Shaping a nanobody against a durum wheat Dicer dsRNA-binding fold protein

The chemical problem at this site was a largely helical surface that mixed greasy side chains with acidic and other polar ones. A binder had to cover the first kind without burying the second away from water or hydrogen-bond partners. The target was a Dicer dsRNA-binding fold domain-containing protein from Triticum turgidum subsp. durum, possibly just one domain of it, and the binder was a nanobody (VHH). All structures and binding effects here were computed, and none was measured in an experiment.

Target sequence: MTEVTNSSCFGDGDQSITNRKKLREALLRQCKELDLICHGAHWILPRYTVLPSVSDGMYHASVRLRCLDFDMSLTGGLRPTPYEAKCSAAANMILELHKKAEEQEE

Starting nanobody: QVQLVEYGGGSVQAGGYLRLSCVASGSLSRFFRVGWYRQAPGKERELVASIFGYSYTKYADSVKGRFTISRDNAKNTVYLQMNSLKPEDTAVYYCAATRFFRNRKTYWGQGTQVTVSS

Predicted complex (target, then binder):
Amino acid sequence: MTEVTNSSCFGDGDQSITNRKKLREALLRQCKELDLICHGAHWILPRYTVLPSVSDGMYHASVRLRCLDFDMSLTGGLRPTPYEAKCSAAANMILELHKKAEEQEE
Amino acid sequence: QVQLVEYGGGSVQAGGYLRLSCVASGSLSRFFRVGWYRQAPGKERELVASIFGYSYTKYADSVKGRFTISRDNAKNTVYLQMNSLKPEDTAVYYCAATRFFRNRKTYWGQGTQVTVSS
């Protein structure tokens, strides 16, 4: 049972696996979210470059976001698949956009 | 231009629950931040909860763990689930949507009254 385990003290293995799946799913949504942000703002969609890391079978991506206000490129973390690497870069870009938005409010 | 209309306000007893909705007349996807603010009589308007983008949320300390904000861009709607309500939550609640960067602008709803009795 995913429900056999009580919520209180056990299921650490099952909970950890479930938490990692949820975190992965949240990461994968970041690519879609960045696309939605760009579409809503009428910006060109983000452009990604993905490269394999030669030493560990992982992937590294950068994302470029270009609009009238700025032209930025950011790199994400190493991830086991190209798509996760893209979404890691997208997540970093979304965080940077939040930072810039908060700076504009000050 | 966008118009925002709040729904779901009303009177409840302490410990009760309400769900507010904010429906936009146009696409919410162009608004980088959407959120809820509140103002009690004689007090300043304060942030209750906001979403930046799709998933980055921020809450006032006084509502953390009790309120949950969400947005549904397909329905152009922002929600505020309010649990474990207290009399101090009594206020007019306003929906807001902000466009940032080149043409920063915040659009506000007309507000909906929430009253929590002891």

Numbering runs sequentially along each chain, without an antibody scheme. Every swap was made in the binder, and each candidate was built from and compared with the running best.

1. Y56I with K105E gave a better predicted binder, which became the running best. In CDR2, Tyr56 had rested against the target's Leu95 and His98. Isoleucine kept both and also reached Ile94, plausibly a good match for that aliphatic patch. Binder position 105, in CDR3, had no lasting target contact before or after. Elsewhere, the binder's Arg33 gained a hydrogen bond to target His98, while its Ser55 lost a backbone hydrogen bond to Glu33 and its Arg102 lost the Leu68 contact and Asp69 salt bridge. Neither swap could be credited alone.

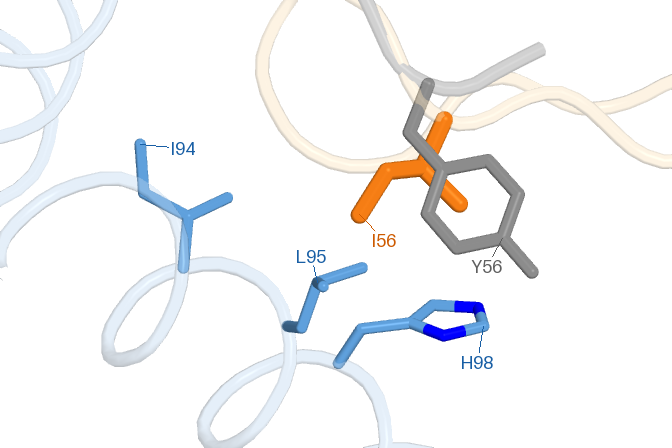
Y56I beside target Ile94, Leu95 and His98, with the old side chain gray, the new one orange and target residues blue. Dashes in these pictures mark polar contacts in a single prediction; the discussion ignores those that don't recur across predictions.

2. S55T with F100Y ranked higher and was carried forward. Ser55 in CDR2 had only grazed the target's Gln30 and Glu33, whereas threonine lay against Glu33 and hydrogen-bonded to it. In CDR3, Tyr100 kept phenylalanine's contacts with target Ala101, Gln104 and Glu105 and added a hydrogen bond to Glu105. Hydroxyls suit carboxylates, so either swap could have helped.

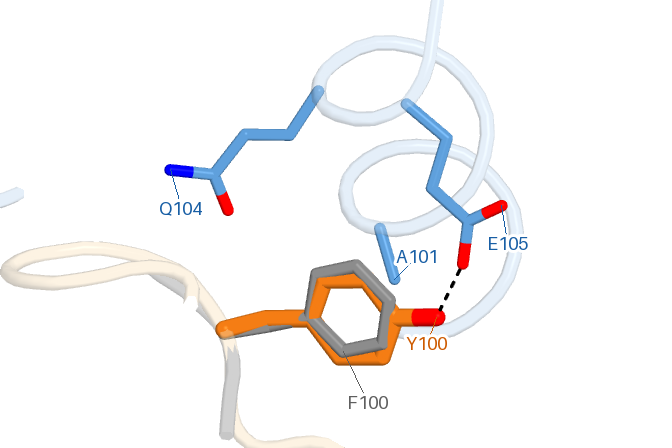
F100Y with target Ala101, Gln104 and Glu105.

3. Y54K ranked far lower and was dropped. Tyr54 in CDR2 had covered the target's Glu33, Leu36 and Ile37, with a backbone hydrogen bond to Glu33. The lysine variant had no reliably predicted placement. Despite the nearby acid, a flexible, charged chain was probably a poor substitute for a ring over leucine and isoleucine.

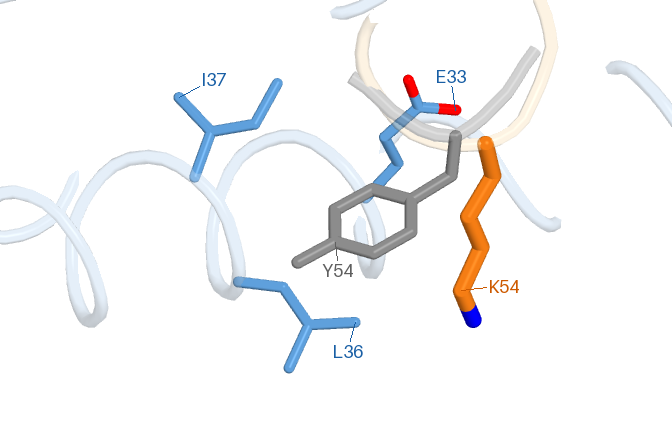
Y54K laid onto the earlier design's pose, near target Glu33, Leu36 and Ile37.

4. F101T made a much poorer predicted binder, so the running best stood. Phe101 in CDR3 had nestled among the target's Trp43, Asp69, Phe70, Leu97, Lys100 and Ala101, and made a backbone hydrogen bond to Gln104. With threonine, the binding mode became uncertain, presumably because a small polar side chain could not fill this largely hydrophobic pocket.

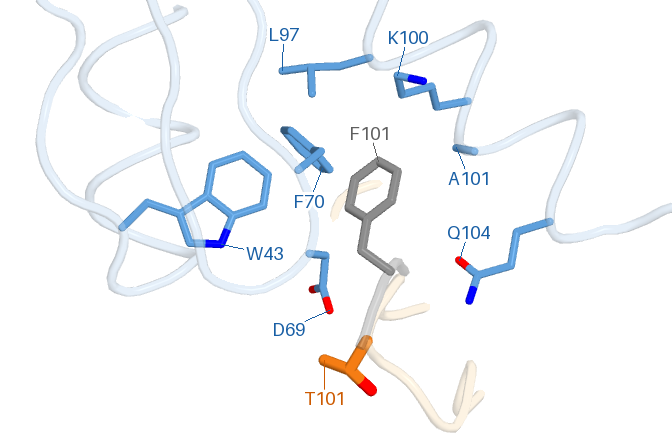
F101T overlaid on the earlier pose, among target Trp43, Phe70, Leu97 and their neighbors.

5. With F52L, the design ranked far lower and was set aside. Phe52 in CDR2 had lain across the target's Leu97, His98 and Ala101, and the leucine version could not be positioned with confidence. Leucine is greasy too, which suggested that the ring's size and flat face mattered.

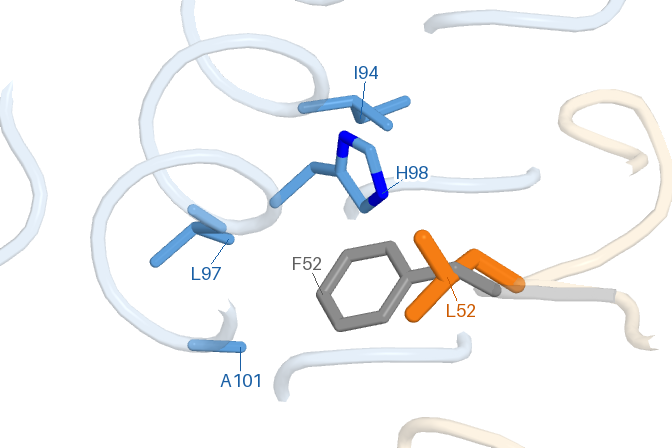
F52L placed on the earlier pose, beside target Ile94, Leu97, His98 and Ala101.

6. F101S with R104S was a far poorer predicted binder and was not kept. These CDR3 swaps removed the ring from the target's Trp43 and Phe70 pocket and the arginine that had leaned on its Gln104 and Glu105. No dependable complex emerged. Given the threonine result, losing Phe101 may have been enough, leaving the importance of binder Arg104 unresolved.

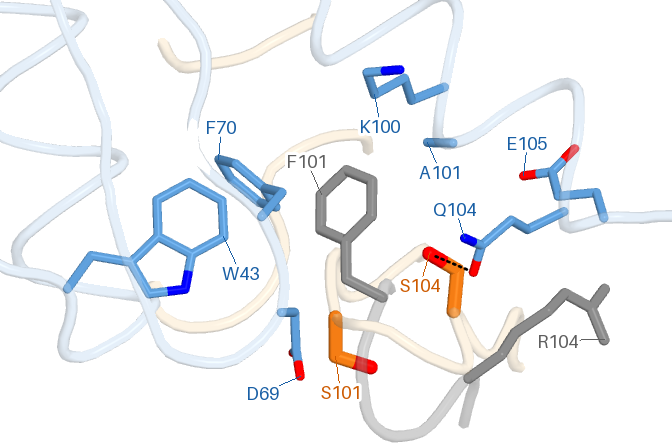
F101S and R104S, with target Trp43, Phe70, Gln104 and Glu105 among the residues drawn.

7. I56S ranked much lower, and isoleucine stayed. In the running best, Ile56 had a steady contact only with the target's His98, yet serine left the whole pose in doubt. That modest contact hardly explained so large a drop, though nonpolar bulk may have been needed beside this helix.

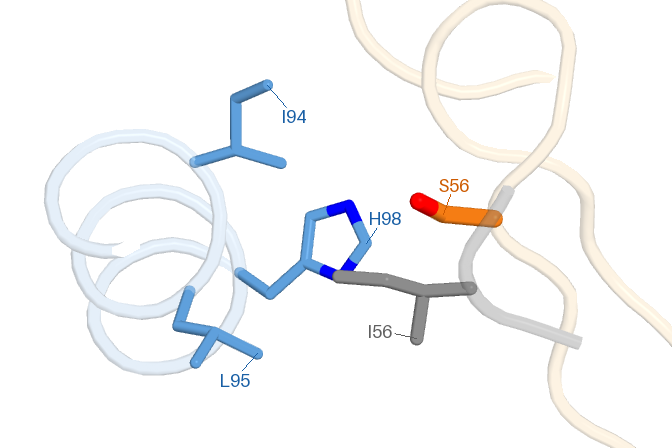
I56S next to target Ile94, Leu95 and His98.

8. F32L ranked about level with the running best and was not adopted. Phe32 in CDR1 had touched the target's Ile37, Ala41 and Trp43, while leucine reached only Ile37. The ring's extra contacts apparently added little.

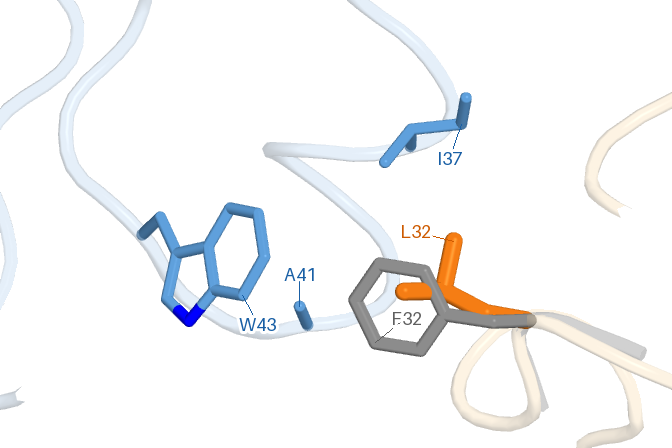
F32L with target Ile37, Ala41 and Trp43.

9. Pairing R30N with F52L produced a far poorer predicted binder, which was discarded. Arg30 in CDR1 had rested on the target's His42, and Phe52 on its Leu97, His98 and Ala101. The variant's placement was unreliable, but F52L alone had already done that, so little was learned about binder position 30.

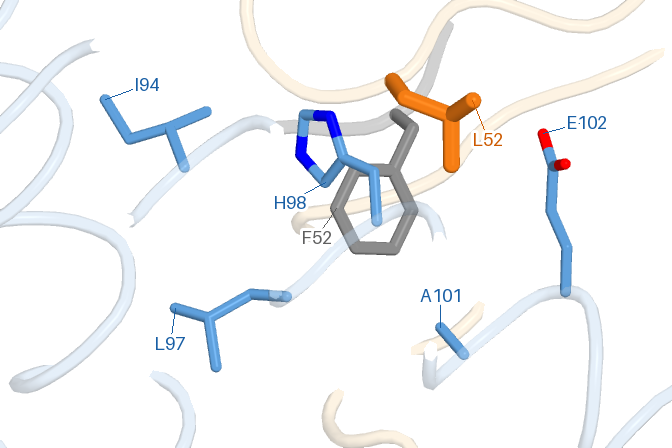
F52L near target Ile94, Leu97, His98, Ala101 and Glu102.

10. F32L with F101L ranked far lower, leaving the running best in place. Leu32 again touched only target Ile37. Leu101 retained the target's Trp43, Phe70 and Lys100 and the backbone hydrogen bond to Gln104, but no longer reached Asp69, Leu97 or Ala101. The binder's Tyr54 also lost contact with target Ile37. Since F32L alone had been neutral, an underfilled pocket around Leu101 was the likelier cause.

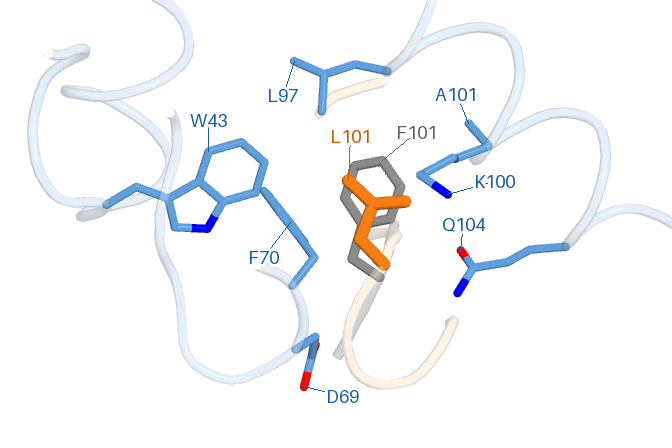
F101L among target Trp43, Asp69, Phe70, Leu97, Lys100, Ala101 and Gln104.

11. T55S, a return to the starting residue, was a better predicted binder and became the running best. Serine kept the hydrogen bond to target Glu33 without threonine's additional packing, so the methyl group seemed unnecessary. The binder's Arg102 regained target Leu68, while its Tyr54 lost the backbone hydrogen bond to Glu33, a trade that did not clearly explain the gain. This design differed from candidate 1 only by F100Y, which pointed to tyrosine as the useful swap in candidate 2.

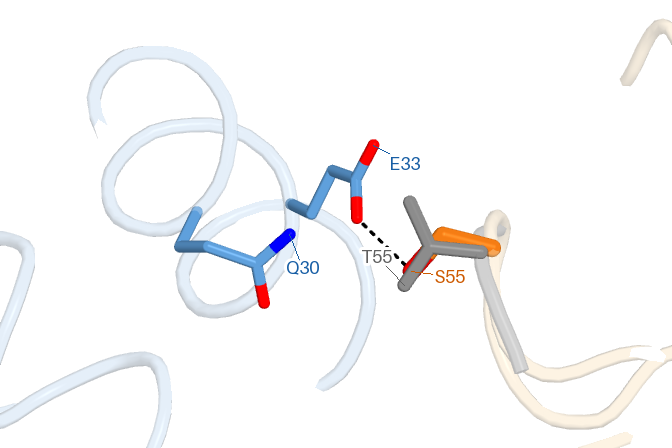
T55S beside target Gln30 and Glu33.

12. F101P with R102N ranked far lower and went no further. Phe101 had filled the target's aromatic pocket, and neighboring Arg102 had touched target Leu68 and made a backbone hydrogen bond to Asp69. The modelled complex became uncertain. Proline both removed the aromatic ring and constrained the CDR3 backbone, though its effect could not be separated from asparagine's.

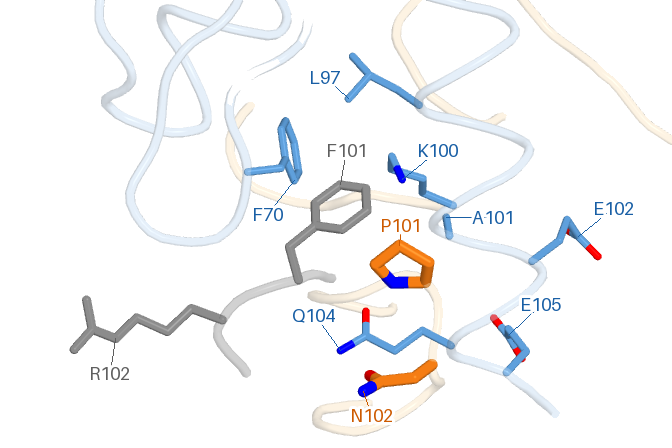
F101P and R102N laid onto the earlier pose, near target Phe70, Leu97, Lys100 and Gln104.

13. A much poorer predicted binder came from Y54A with T98D, and neither swap was retained. Alanine removed the ring covering the target's Glu33, Leu36 and Ile37. Aspartate put a negative charge in CDR3 where Thr98 had just brushed target Glu105. Lost packing, charge repulsion or both could explain why no trustworthy pose was found.

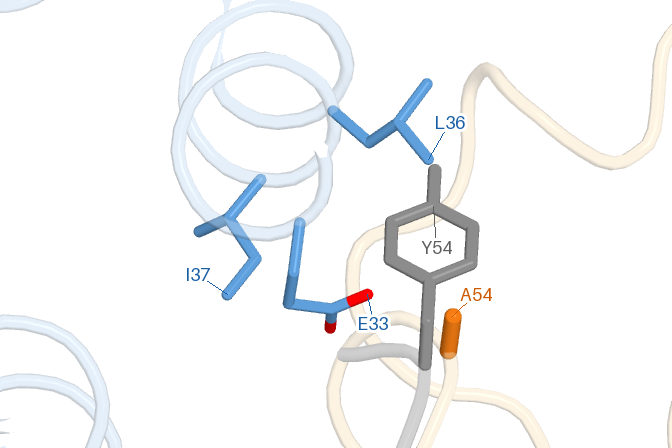
Y54A with target Glu33, Leu36 and Ile37.

14. Y100N with R102L ranked far below the running best and was rejected. Tyr100 had spanned target Ala101, Gln104 and Glu105, hydrogen-bonding to the last, while Arg102 had met the target's Leu68 and Asp69. The variant had no convincing placement. Asparagine probably lacked tyrosine's reach, and leucine removed a positive charge beside an acid, but neither was tested alone.

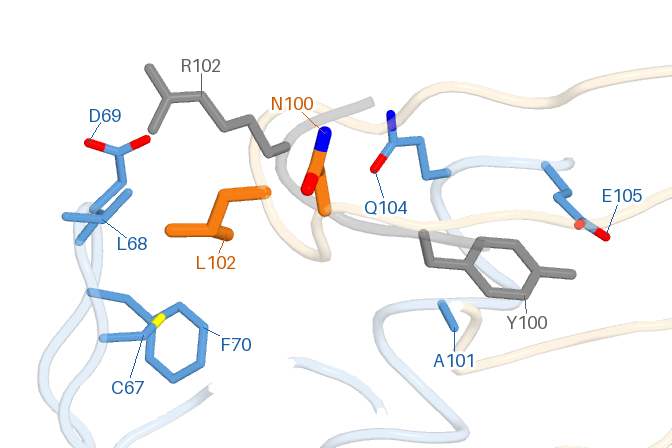
R102L and Y100N near target Leu68, Asp69, Ala101, Gln104 and Glu105.

15. F52Y with I56L was a far poorer predicted binder, so both were left behind. Phe52 and Ile56 had each touched the target's His98, with Phe52 also covering Leu97 and Ala101. Although both swaps were conservative, the binding mode was no longer well defined. A buried hydroxyl or shifted branching might have disturbed a close fit, but the contacts could not say which.

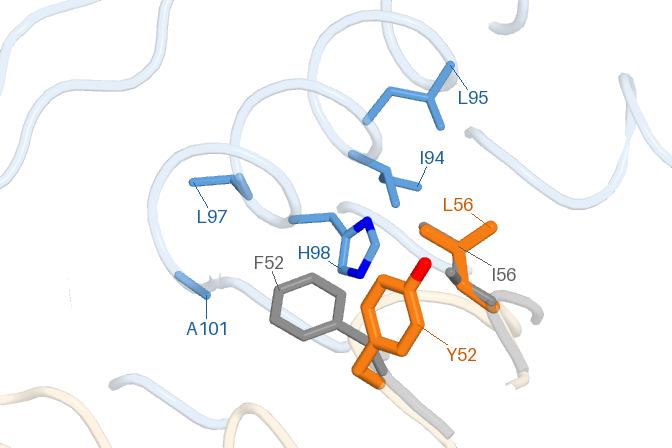
F52Y and I56L overlaid on the earlier pose, beside target Ile94, Leu95, Leu97, His98 and Ala101.

16. Y54I ranked much lower and was not carried forward. Isoleucine still touched target Glu33 and formed a backbone hydrogen bond to it, but missed Leu36 and Ile37, which tyrosine had covered. Together with the lysine and alanine variants, this suggested that the position needed a broad ring and that hydrophobicity alone was insufficient.

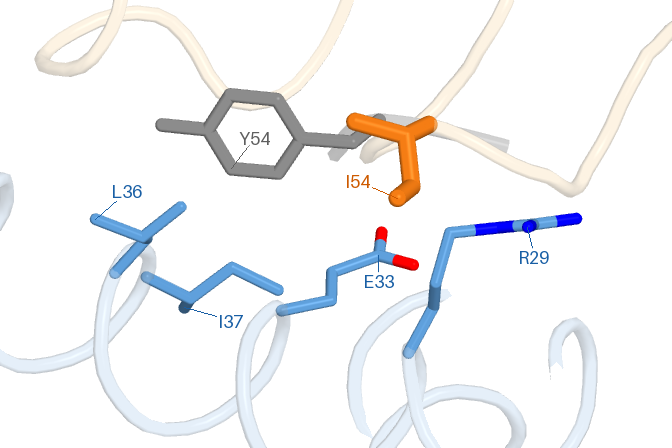
Y54I near target Arg29, Glu33, Leu36 and Ile37.

The best design overall was candidate 11, which differed from the start by Y56I, F100Y and K105E. It ranked far higher than the starting nanobody, and its interface was predicted with confidence.

Final nanobody: QVQLVEYGGGSVQAGGYLRLSCVASGSLSRFFRVGWYRQAPGKERELVASIFGYSITKYADSVKGRFTISRDNAKNTVYLQMNSLKPEDTAVYYCAATRYFRNRETYWGQGTQVTVSS

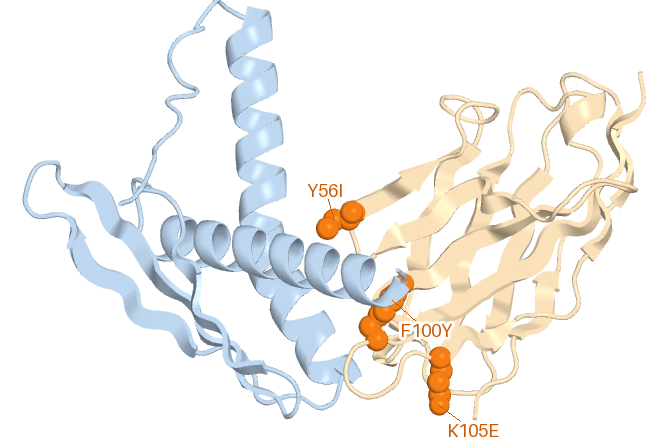
The whole final complex, with the target pale blue, the binder pale orange and side chains that differ from the start as orange spheres.

For this target, the predictions favored an interface carried by aromatic residues in CDR2 and CDR3. The binder's Phe101 filled the pocket around target Trp43, Phe70 and Leu97, its Phe52 covered Leu97, His98 and Ala101, and its Tyr54 reached Leu36 and Ile37. Isoleucine was favored at binder position 56, beside target His98, while position 32 tolerated leucine.

Around that core, the predictions favored hydroxyls facing acids: binder Tyr100 toward target Glu105, and serine over threonine at position 55 toward Glu33. The binder's Arg33 and Arg104 formed modelled salt bridges with target Glu102 and Glu105 respectively, and its Arg102 made a backbone hydrogen bond to Asp69, though no arginine was tested alone. The changes to avoid, by these predictions, were replacing the ring at binder position 52, 54 or 101 with a nonaromatic side chain, even a hydrophobic one, and shrinking Ile56 to serine.